# Substitutions in a nanobody against a Sordariomycetes integrase

The target is an integrase from Sordariomycetes fungi, possibly just one domain of the protein. The site is mostly helical with adjoining loops, and mixes polar and charged side chains with some hydrophobic ones. Structures and binding changes here all come from computation, not laboratory measurement.

Target sequence: MAKKHNKKLAIVRQWNQYIQDGALENWQRLLKDLGLEGEFRSKNQCRKALKKIWVNIYDFLEAVKVGKPVPRFKTEAELSHYTLRTDRVFPKKHITKGSPLANLMAHIVG

Starting nanobody, 114 residues: QVQLVESGGGLVQVGGSLRLSCVVSGSFNVFSTWGWYRQAPGKRREMVADITYDGSTKYAGSVKGRFTISRDNAKKTSYLQMNNVKPEDTGVYYCRLKGRPDYWGQGTQVTVSS

Predicted starting complex, target first:
Amino acid sequence: MAKKHNKKLAIVRQWNQYIQDGALENWQRLLKDLGLEGEFRSKNQCRKALKKIWVNIYDFLEAVKVGKPVPRFKTEAELSHYTLRTDRVFPKKHITKGSPLANLMAHIVG
Amino acid sequence: QVQLVESGGGLVQVGGSLRLSCVVSGSFNVFSTWGWYRQAPGKRREMVADITYDGSTKYAGSVKGRFTISRDNAKKTSYLQMNNVKPEDTGVYYCRLKGRPDYWGQGTQVTVSS
Repeated sequence: MAKKHNKKLAIVRQWNQYIQDGALENWQRLLKDLGLEGEFRSKNQCRKALKKIWVNIYDFLEAVKVGKPVPRFKTEAELSHYTLRTDRVFPKKHITKGSPLANLMAHIVG
Repeated sequence: QVQLVESGGGLVQVGGSLRLSCVVSGSFNVFSTWGWYRQAPGKRREMVADITYDGSTKYAGSVKGRFTISRDNAKKTSYLQMNNVKPEDTGVYYCRLKGRPDYWGQGTQVTVSS
């Protein structure tokens, strides 16, 4: 319980450090780090691009820290199975509505 | 969109000190590794120092004990403190943010004179 809770607090802190204030340019950086090409001139365009991206948040942050390509899953079901099997679940109570994370997590739960 | 600008280069006497700065504009991935590289005339660009997001550092053997790399994420800046400089430290110094893609500055000239 305490060990699992400390791990979840750490991932929340790392995500908040990564996304900062959630301004458009931070959304754009997220899309670039995910390997998505194109011009994304609004948060709405960024949200649309994220709808079909199946990525585990722990894997994402690990990859960007070492400069490696971010692993993506082919389907939502594969992501969900991996996430639950490994217990690498981002705490839902720390997801800001309308944020990049909310869009990525909607795909995981959905 | 991301730009790196080095400053602090110039002329320095052998045995002297110089501090280089590298400022990032635009969206900054705080988890990126900063690097400092240098290129002397007729030579390949070589690594001088790296610093990871958690503060871990690496140095080229030729500068270890003389140079110190640091970073200030709040100011989006990396510093290279160059102490006890030698003639072989002469060159153009570049900062790098490692990632996909890599970002590089335009470079700043350091000239060590006797």

Numbering is sequential along each chain, with no antibody scheme. The nanobody initially binds mainly through CDR1, its first binding loop, with help from Y53 in CDR2 and R100 in CDR3. Every substitution is in the binder and is made on the current lead, the best design so far.

## F28P and F31W

Problem. Do F28P and F31W favour binding or disfavour it?

Solution. They are predicted to disfavour it. In CDR1, F28 makes a backbone hydrogen bond to target Q20, and F31 packs against target Q14, Q17, Y18 and K65. The variant cannot be placed reliably. Proline may distort the loop, or tryptophan may be too bulky. The starting design remains the current lead.

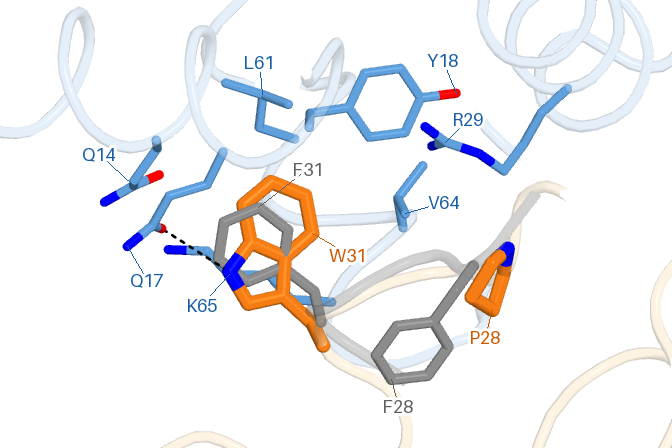
F31W and F28P near target Q14, Q17, Y18 and K65, with old side chains gray, new ones orange and target residues blue. The close-ups each come from a single predicted structure, whose polar contacts are dashed; the text goes by what most predictions agree on, which may be fewer bonds.

## S27Y and F28V

Problem. Do S27Y and F28V bring about stronger binding than the current lead's?

Solution. No, predicted binding weakens. S27 in CDR1 lies against target E25 and R29 and hydrogen-bonds to N26 and R29. Tyrosine would hold its hydroxyl much farther out, while valine could alter the backbone that meets target Q20. No dependable pose emerges, and both are dropped.

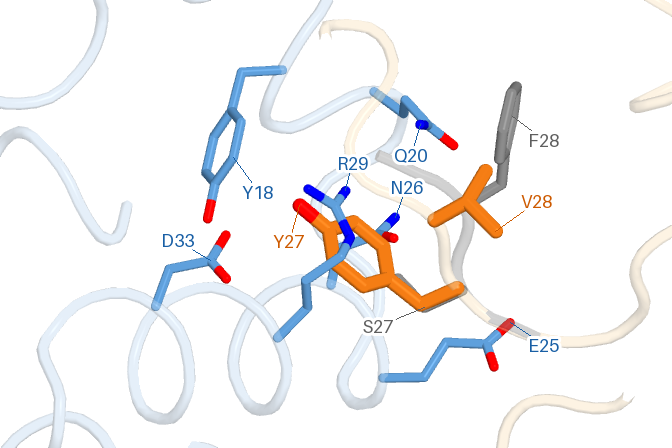
S27Y and F28V overlaid on the earlier pose, near target Q20, E25, N26 and R29.

## P101D

Problem. Is this binder improved by P101D?

Solution. It appears not; modelled binding worsens and the placement becomes uncertain. P101 in CDR3 has no steady target contact, so lost contacts do not explain this. Proline may help shape the loop in this design, and it stays.

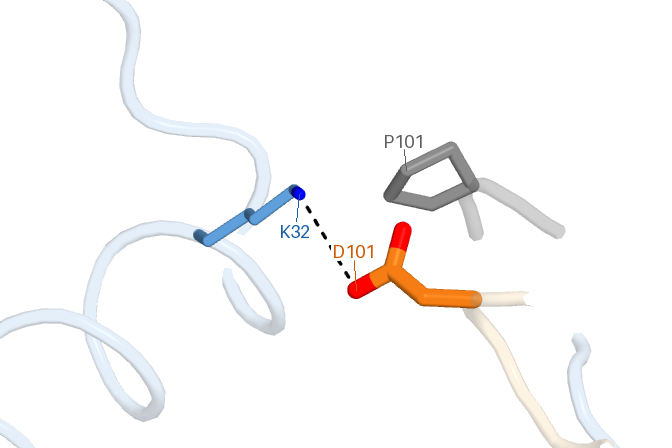
P101D near target K32.

## F28E and Y53E

Problem. Is the F28E, Y53E variant worse at binding than the current lead?

Solution. Yes, it is predicted to be worse, with no settled pose, and is discarded. Y53 packs against target K65. Glutamate could pair with that lysine's charge, but offers less surface for its hydrocarbon stem. Removing the ring of F28 may also contribute.

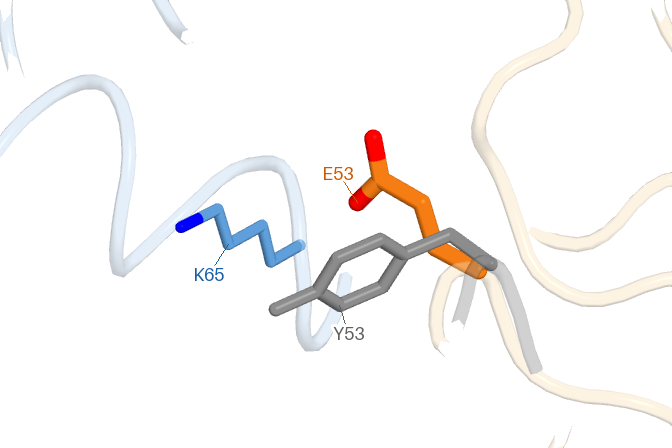
Y53E overlaid on the earlier pose, beside target K65.

## W34F and T52S

Problem. Tighter or looser binding after W34F and T52S?

Solution. Looser, in the prediction, so neither is kept. W34 in CDR1 and T52 in CDR2 make no steady target contact, yet the variant's position is unresolved. The contacts offer no explanation; perhaps the smaller side chains support the loops less well.

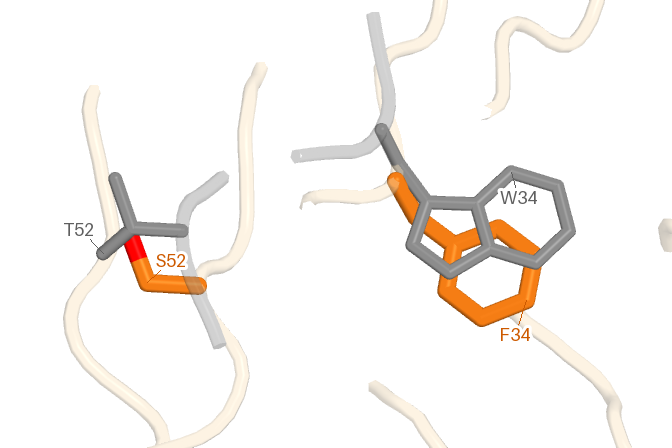
W34F and T52S, with no target residue close enough to draw.

## S27G and F28S

Problem. With S27G and F28S, is binding tightened or loosened?

Solution. Loosened, by the look of the model, which finds no convincing pose. Glycine removes the serine hydroxyl beside target N26 and R29, and losing the phenylalanine ring may further slacken CDR1. The current lead is unchanged.

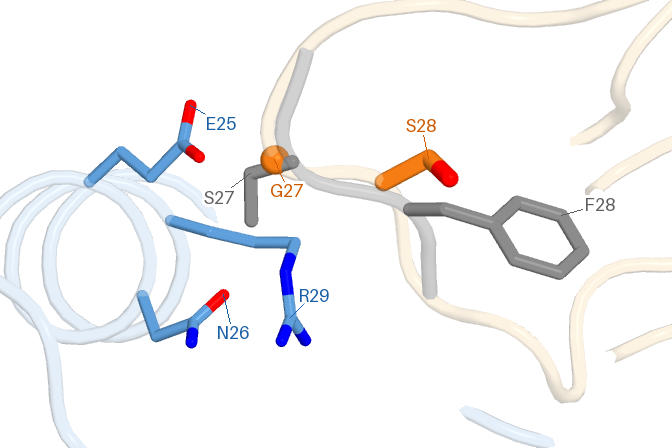
S27G and F28S overlaid on the earlier pose, near target E25, N26 and R29.

## Y53V

Problem. Does Y53V favour binding or disfavour it?

Solution. It is computed to disfavour it. Tyrosine lies against target K65, whereas the valine variant has no reliable placement. This lone substitution suggests that hydrophobicity is not enough here and that the ring's reach or its hydroxyl matters. Y53 stays.

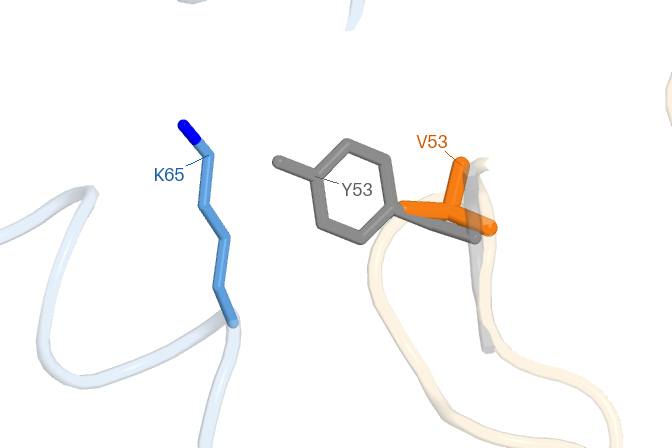
Y53V overlaid on the earlier pose, beside target K65.

## G26P and F28L

Problem. Do G26P and F28L bring about stronger binding?

Solution. No, binding is expected to weaken, and the pose is in doubt. G26 only grazes target E25, but its flexibility may help position the neighbouring S27. Proline would restrict that freedom. Leucine's separate effect on the backbone bond to target Q20 is unknown. Both are dropped.

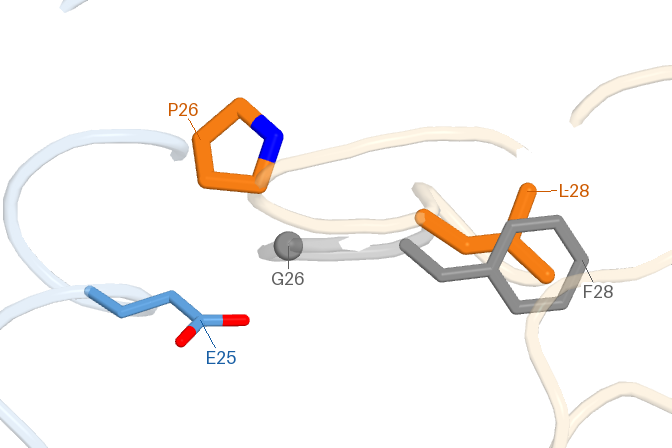
F28L and G26P near target E25.

## Y103S

Problem. Is this binder improved by Y103S?

Solution. It appears not; predicted binding worsens, with no trustworthy pose. Y103 in CDR3 only brushes target K32, which explains little. Its ring may instead brace the binder's own loop, and it is retained.

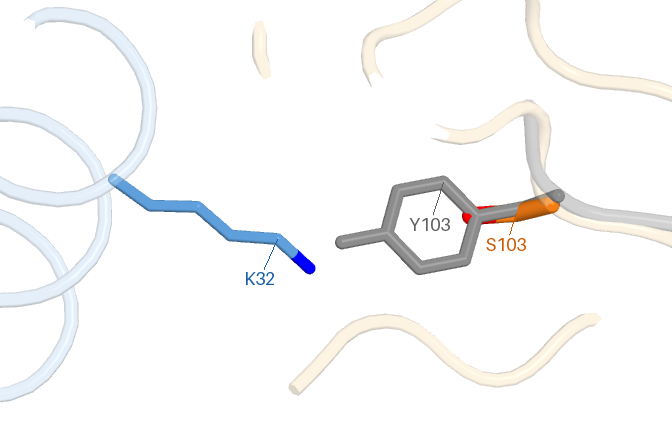
Y103S near target K32.

## S27P and R100K

Problem. Is the S27P, R100K variant worse at binding than the current lead?

Solution. Yes, it is modelled as worse and is set aside. R100 packs along target G67, K68 and P69. Lysine keeps the charge but changes the tip's shape, while proline removes the hydroxyl of S27. Without a clear pose, either could be responsible.

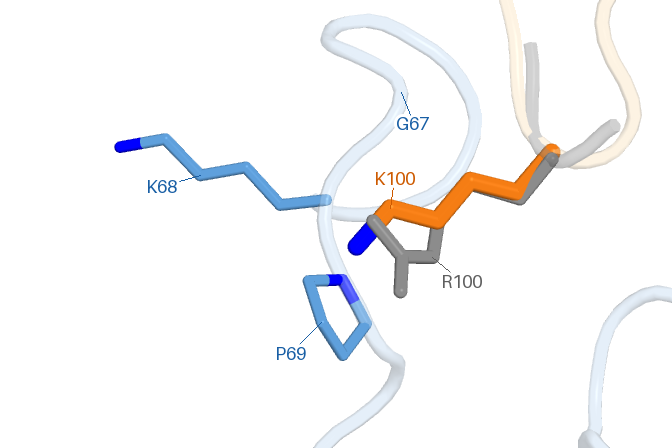
R100K overlaid on the earlier pose, beside target G67, K68 and P69.

## V30P and R100L

Problem. Tighter or looser binding after V30P and R100L?

Solution. Looser, as computed, and the variant finds no definite position. V30 packs against target Q17, and proline may bend CDR1 away from it. Leucine has less reach than arginine toward the target's G67–P69 loop. Neither is carried forward.

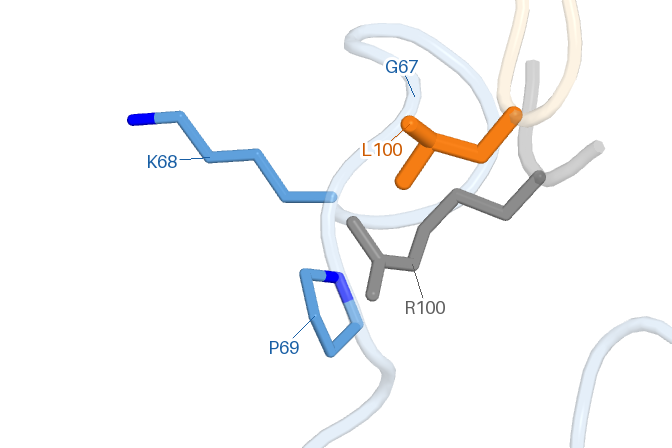
R100L beside target G67, K68 and P69.

## N29I

Problem. With N29I, is binding tightened or loosened?

Solution. Loosened, the prediction suggests. N29 in CDR1 packs against target Y18. Isoleucine might seem a good partner for a ring, but no secure pose results. The position may need a compact polar side chain. The starting design is still the current lead.

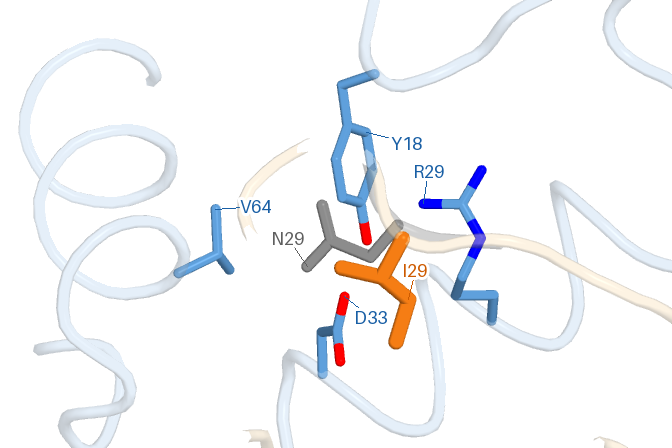
N29I overlaid on the earlier pose, near target Y18, R29, D33 and V64.

## S32A and D54E

Problem. Do S32A and D54E favour binding or disfavour it?

Solution. They are predicted to favour it, and this variant becomes the current lead. Position 32 in CDR1 has no steady target contact before or after. In CDR2, D54 has none either, while the longer E54 just reaches the oppositely charged target K65.

The pose also shifts. Binder F31 gains packing against target L61 and V64, and Y53 moves from target K65 to Q14. Binder N29 loses its packing on target Y18, and R100 leaves target G67. The added hydrophobic contact may explain the gain, but neither substitution can be credited alone.

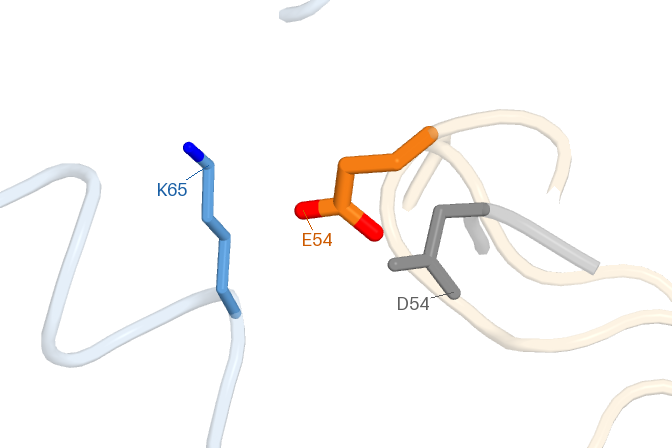
D54E beside target K65.

## N29F and F31I

Problem. Do N29F and F31I bring about stronger binding than the current lead's?

Solution. No, predicted binding weakens greatly, and no credible pose remains. N29 now only skims target R29 and V64, while F31 sits among target Q14, Y18, L61, V64 and K65. A ring at 29 may crowd the interface, or isoleucine's branching near the backbone may fit poorly at 31. Both are discarded.

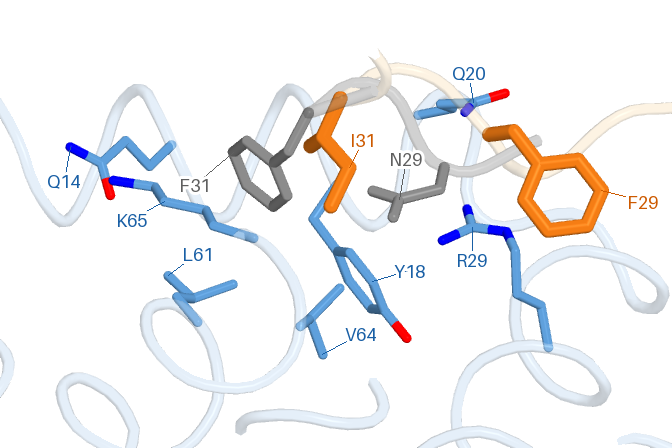
F31I and N29F overlaid on the earlier pose, near target Y18, R29, L61, V64 and K65.

## R100M and P101D

Problem. Is this binder improved by R100M and P101D?

Solution. It appears so in the model, and this variant becomes the current lead. In the shifted pose, neither R100 nor P101 holds a steady target contact. M100 packs against target D33, V64, G67 and K68, while D101 forms a salt bridge with target K32. These gains seem to outweigh D101's nearness to the like-charged target D33 and the loss of Y53's packing on target Q14.

P101D alone fares worse in the starting design, so its value probably depends on the methionine, the shifted pose or both.

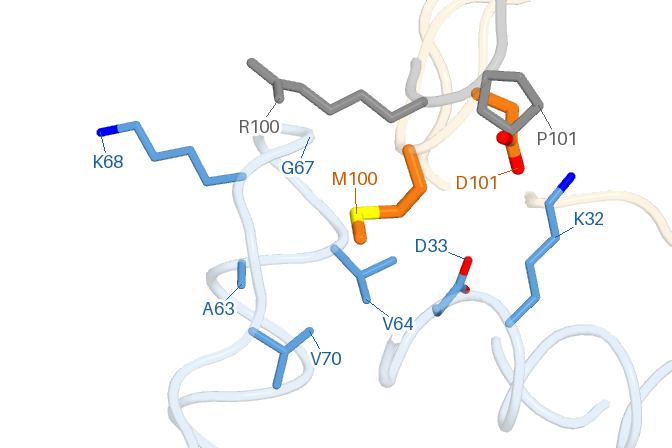
R100M and P101D near target K32, D33, V64, G67 and K68, with the old binder overlaid on the new pose.

## M100F

Problem. Is the M100F variant worse at binding than the current lead?

Solution. Yes, it is predicted to be far worse. Phenylalanine touches the same target residues as methionine, D33, V64, G67 and K68, so the contacts do not explain the drop. A rigid ring may fit less comfortably than a flexible chain. M100 stays.

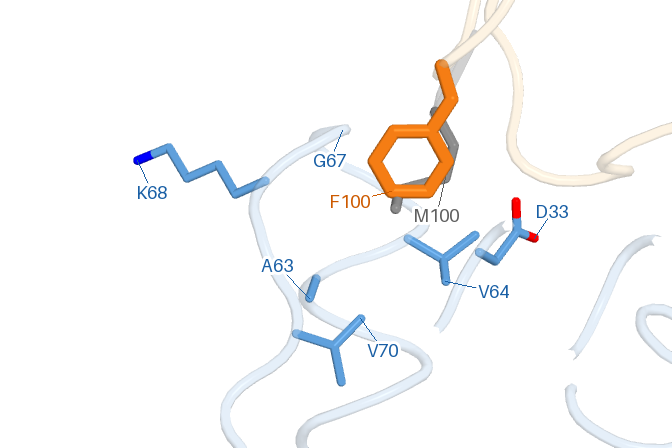
M100F among target D33, V64, G67 and K68.

## N29Y

Problem. Tighter or looser binding after N29Y?

Solution. Much looser, according to the prediction, with no reliable pose. N29 makes only glancing contact with target R29 and V64, but that need not mean there is spare room. Together with N29I, this suggests that larger, more hydrophobic side chains fit badly. N29 is kept.

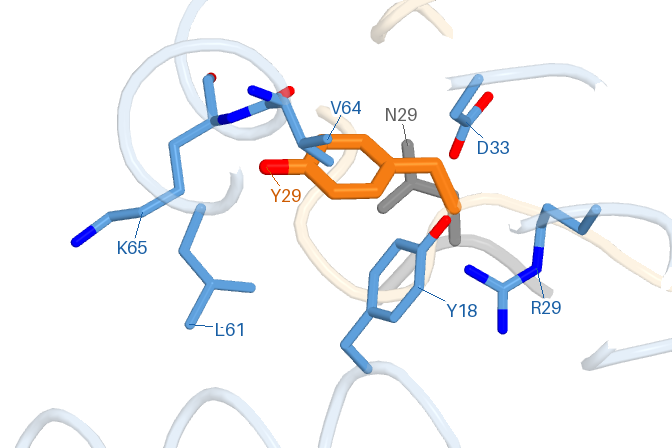
N29Y overlaid on the earlier pose, near target Y18, R29, D33 and V64.

## F31L

Problem. With F31L, is binding tightened or loosened?

Solution. Tightened, by the look of the model, and the substitution is kept. Leucine preserves phenylalanine's packing against target Q14, L61 and K65 but gives up Y18. Binder N29 now packs against target Y18 and hydrogen-bonds to the backbone of V64. Binder Y53 regains target Q14, although S27 loses its packing on target R29. The smaller side chain plausibly lets its neighbours settle closer.

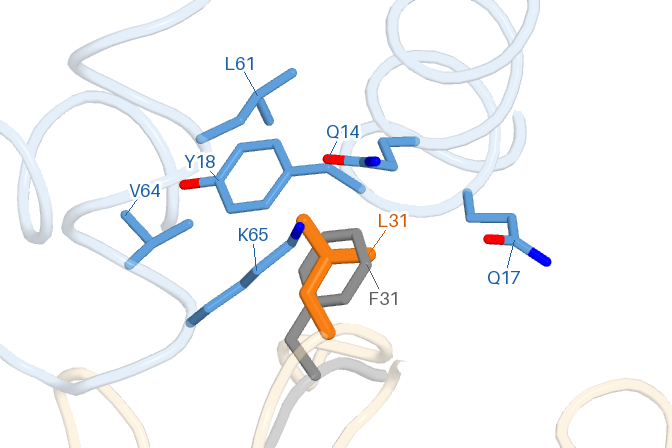
F31L among target Q14, Q17, Y18, L61, V64 and K65.

## The resulting design

The best design carries F31L, S32A, D54E, R100M and P101D. Its predicted binding is far better than the starting nanobody's, although the interface is modelled with only moderate confidence.

Final sequence: QVQLVESGGGLVQVGGSLRLSCVVSGSFNVLATWGWYRQAPGKRREMVADITYEGSTKYAGSVKGRFTISRDNAKKTSYLQMNNVKPEDTGVYYCRLKGMDDYWGQGTQVTVSS

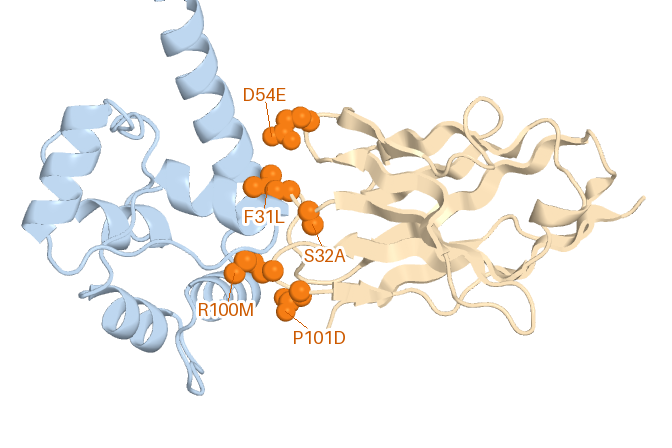
The whole final complex, with the target pale blue, the binder pale orange and side chains that differ from the start as orange spheres.

## What this target wants from a binder

The predictions favour a CDR1 of compact side chains that fit closely. Binder S27 hydrogen-bonds to target N26, R29 and the backbone of E25, the F28 backbone bonds to target Q20, and V30 packs against target Q17. These three are only ever changed in paired substitutions, so their individual requirements remain uncertain. The evidence is firmer for a small polar asparagine at 29, facing target Y18 and V64, and for leucine over phenylalanine at 31, facing target Q14, L61 and K65.

In CDR2, the models favour tyrosine at 53, which ends up packed against target Q14, Q17 and K65 and hydrogen-bonded to Q17. Beside it, E54 forms a salt bridge with target K65. In CDR3, they favour flexible methionine at 100, against target D33, V64 and G67, together with aspartate at 101 opposite target K32.

The predictions argue against bulky or hydrophobic replacements at 29, phenylalanine at 100, and shrinking Y53 or Y103. Every variant that puts proline into CDR1 also fares worse, though always alongside another substitution. An acidic residue opposite a target lysine is no guarantee of better predicted binding, and seems to help only when the pose and neighbouring residues suit it.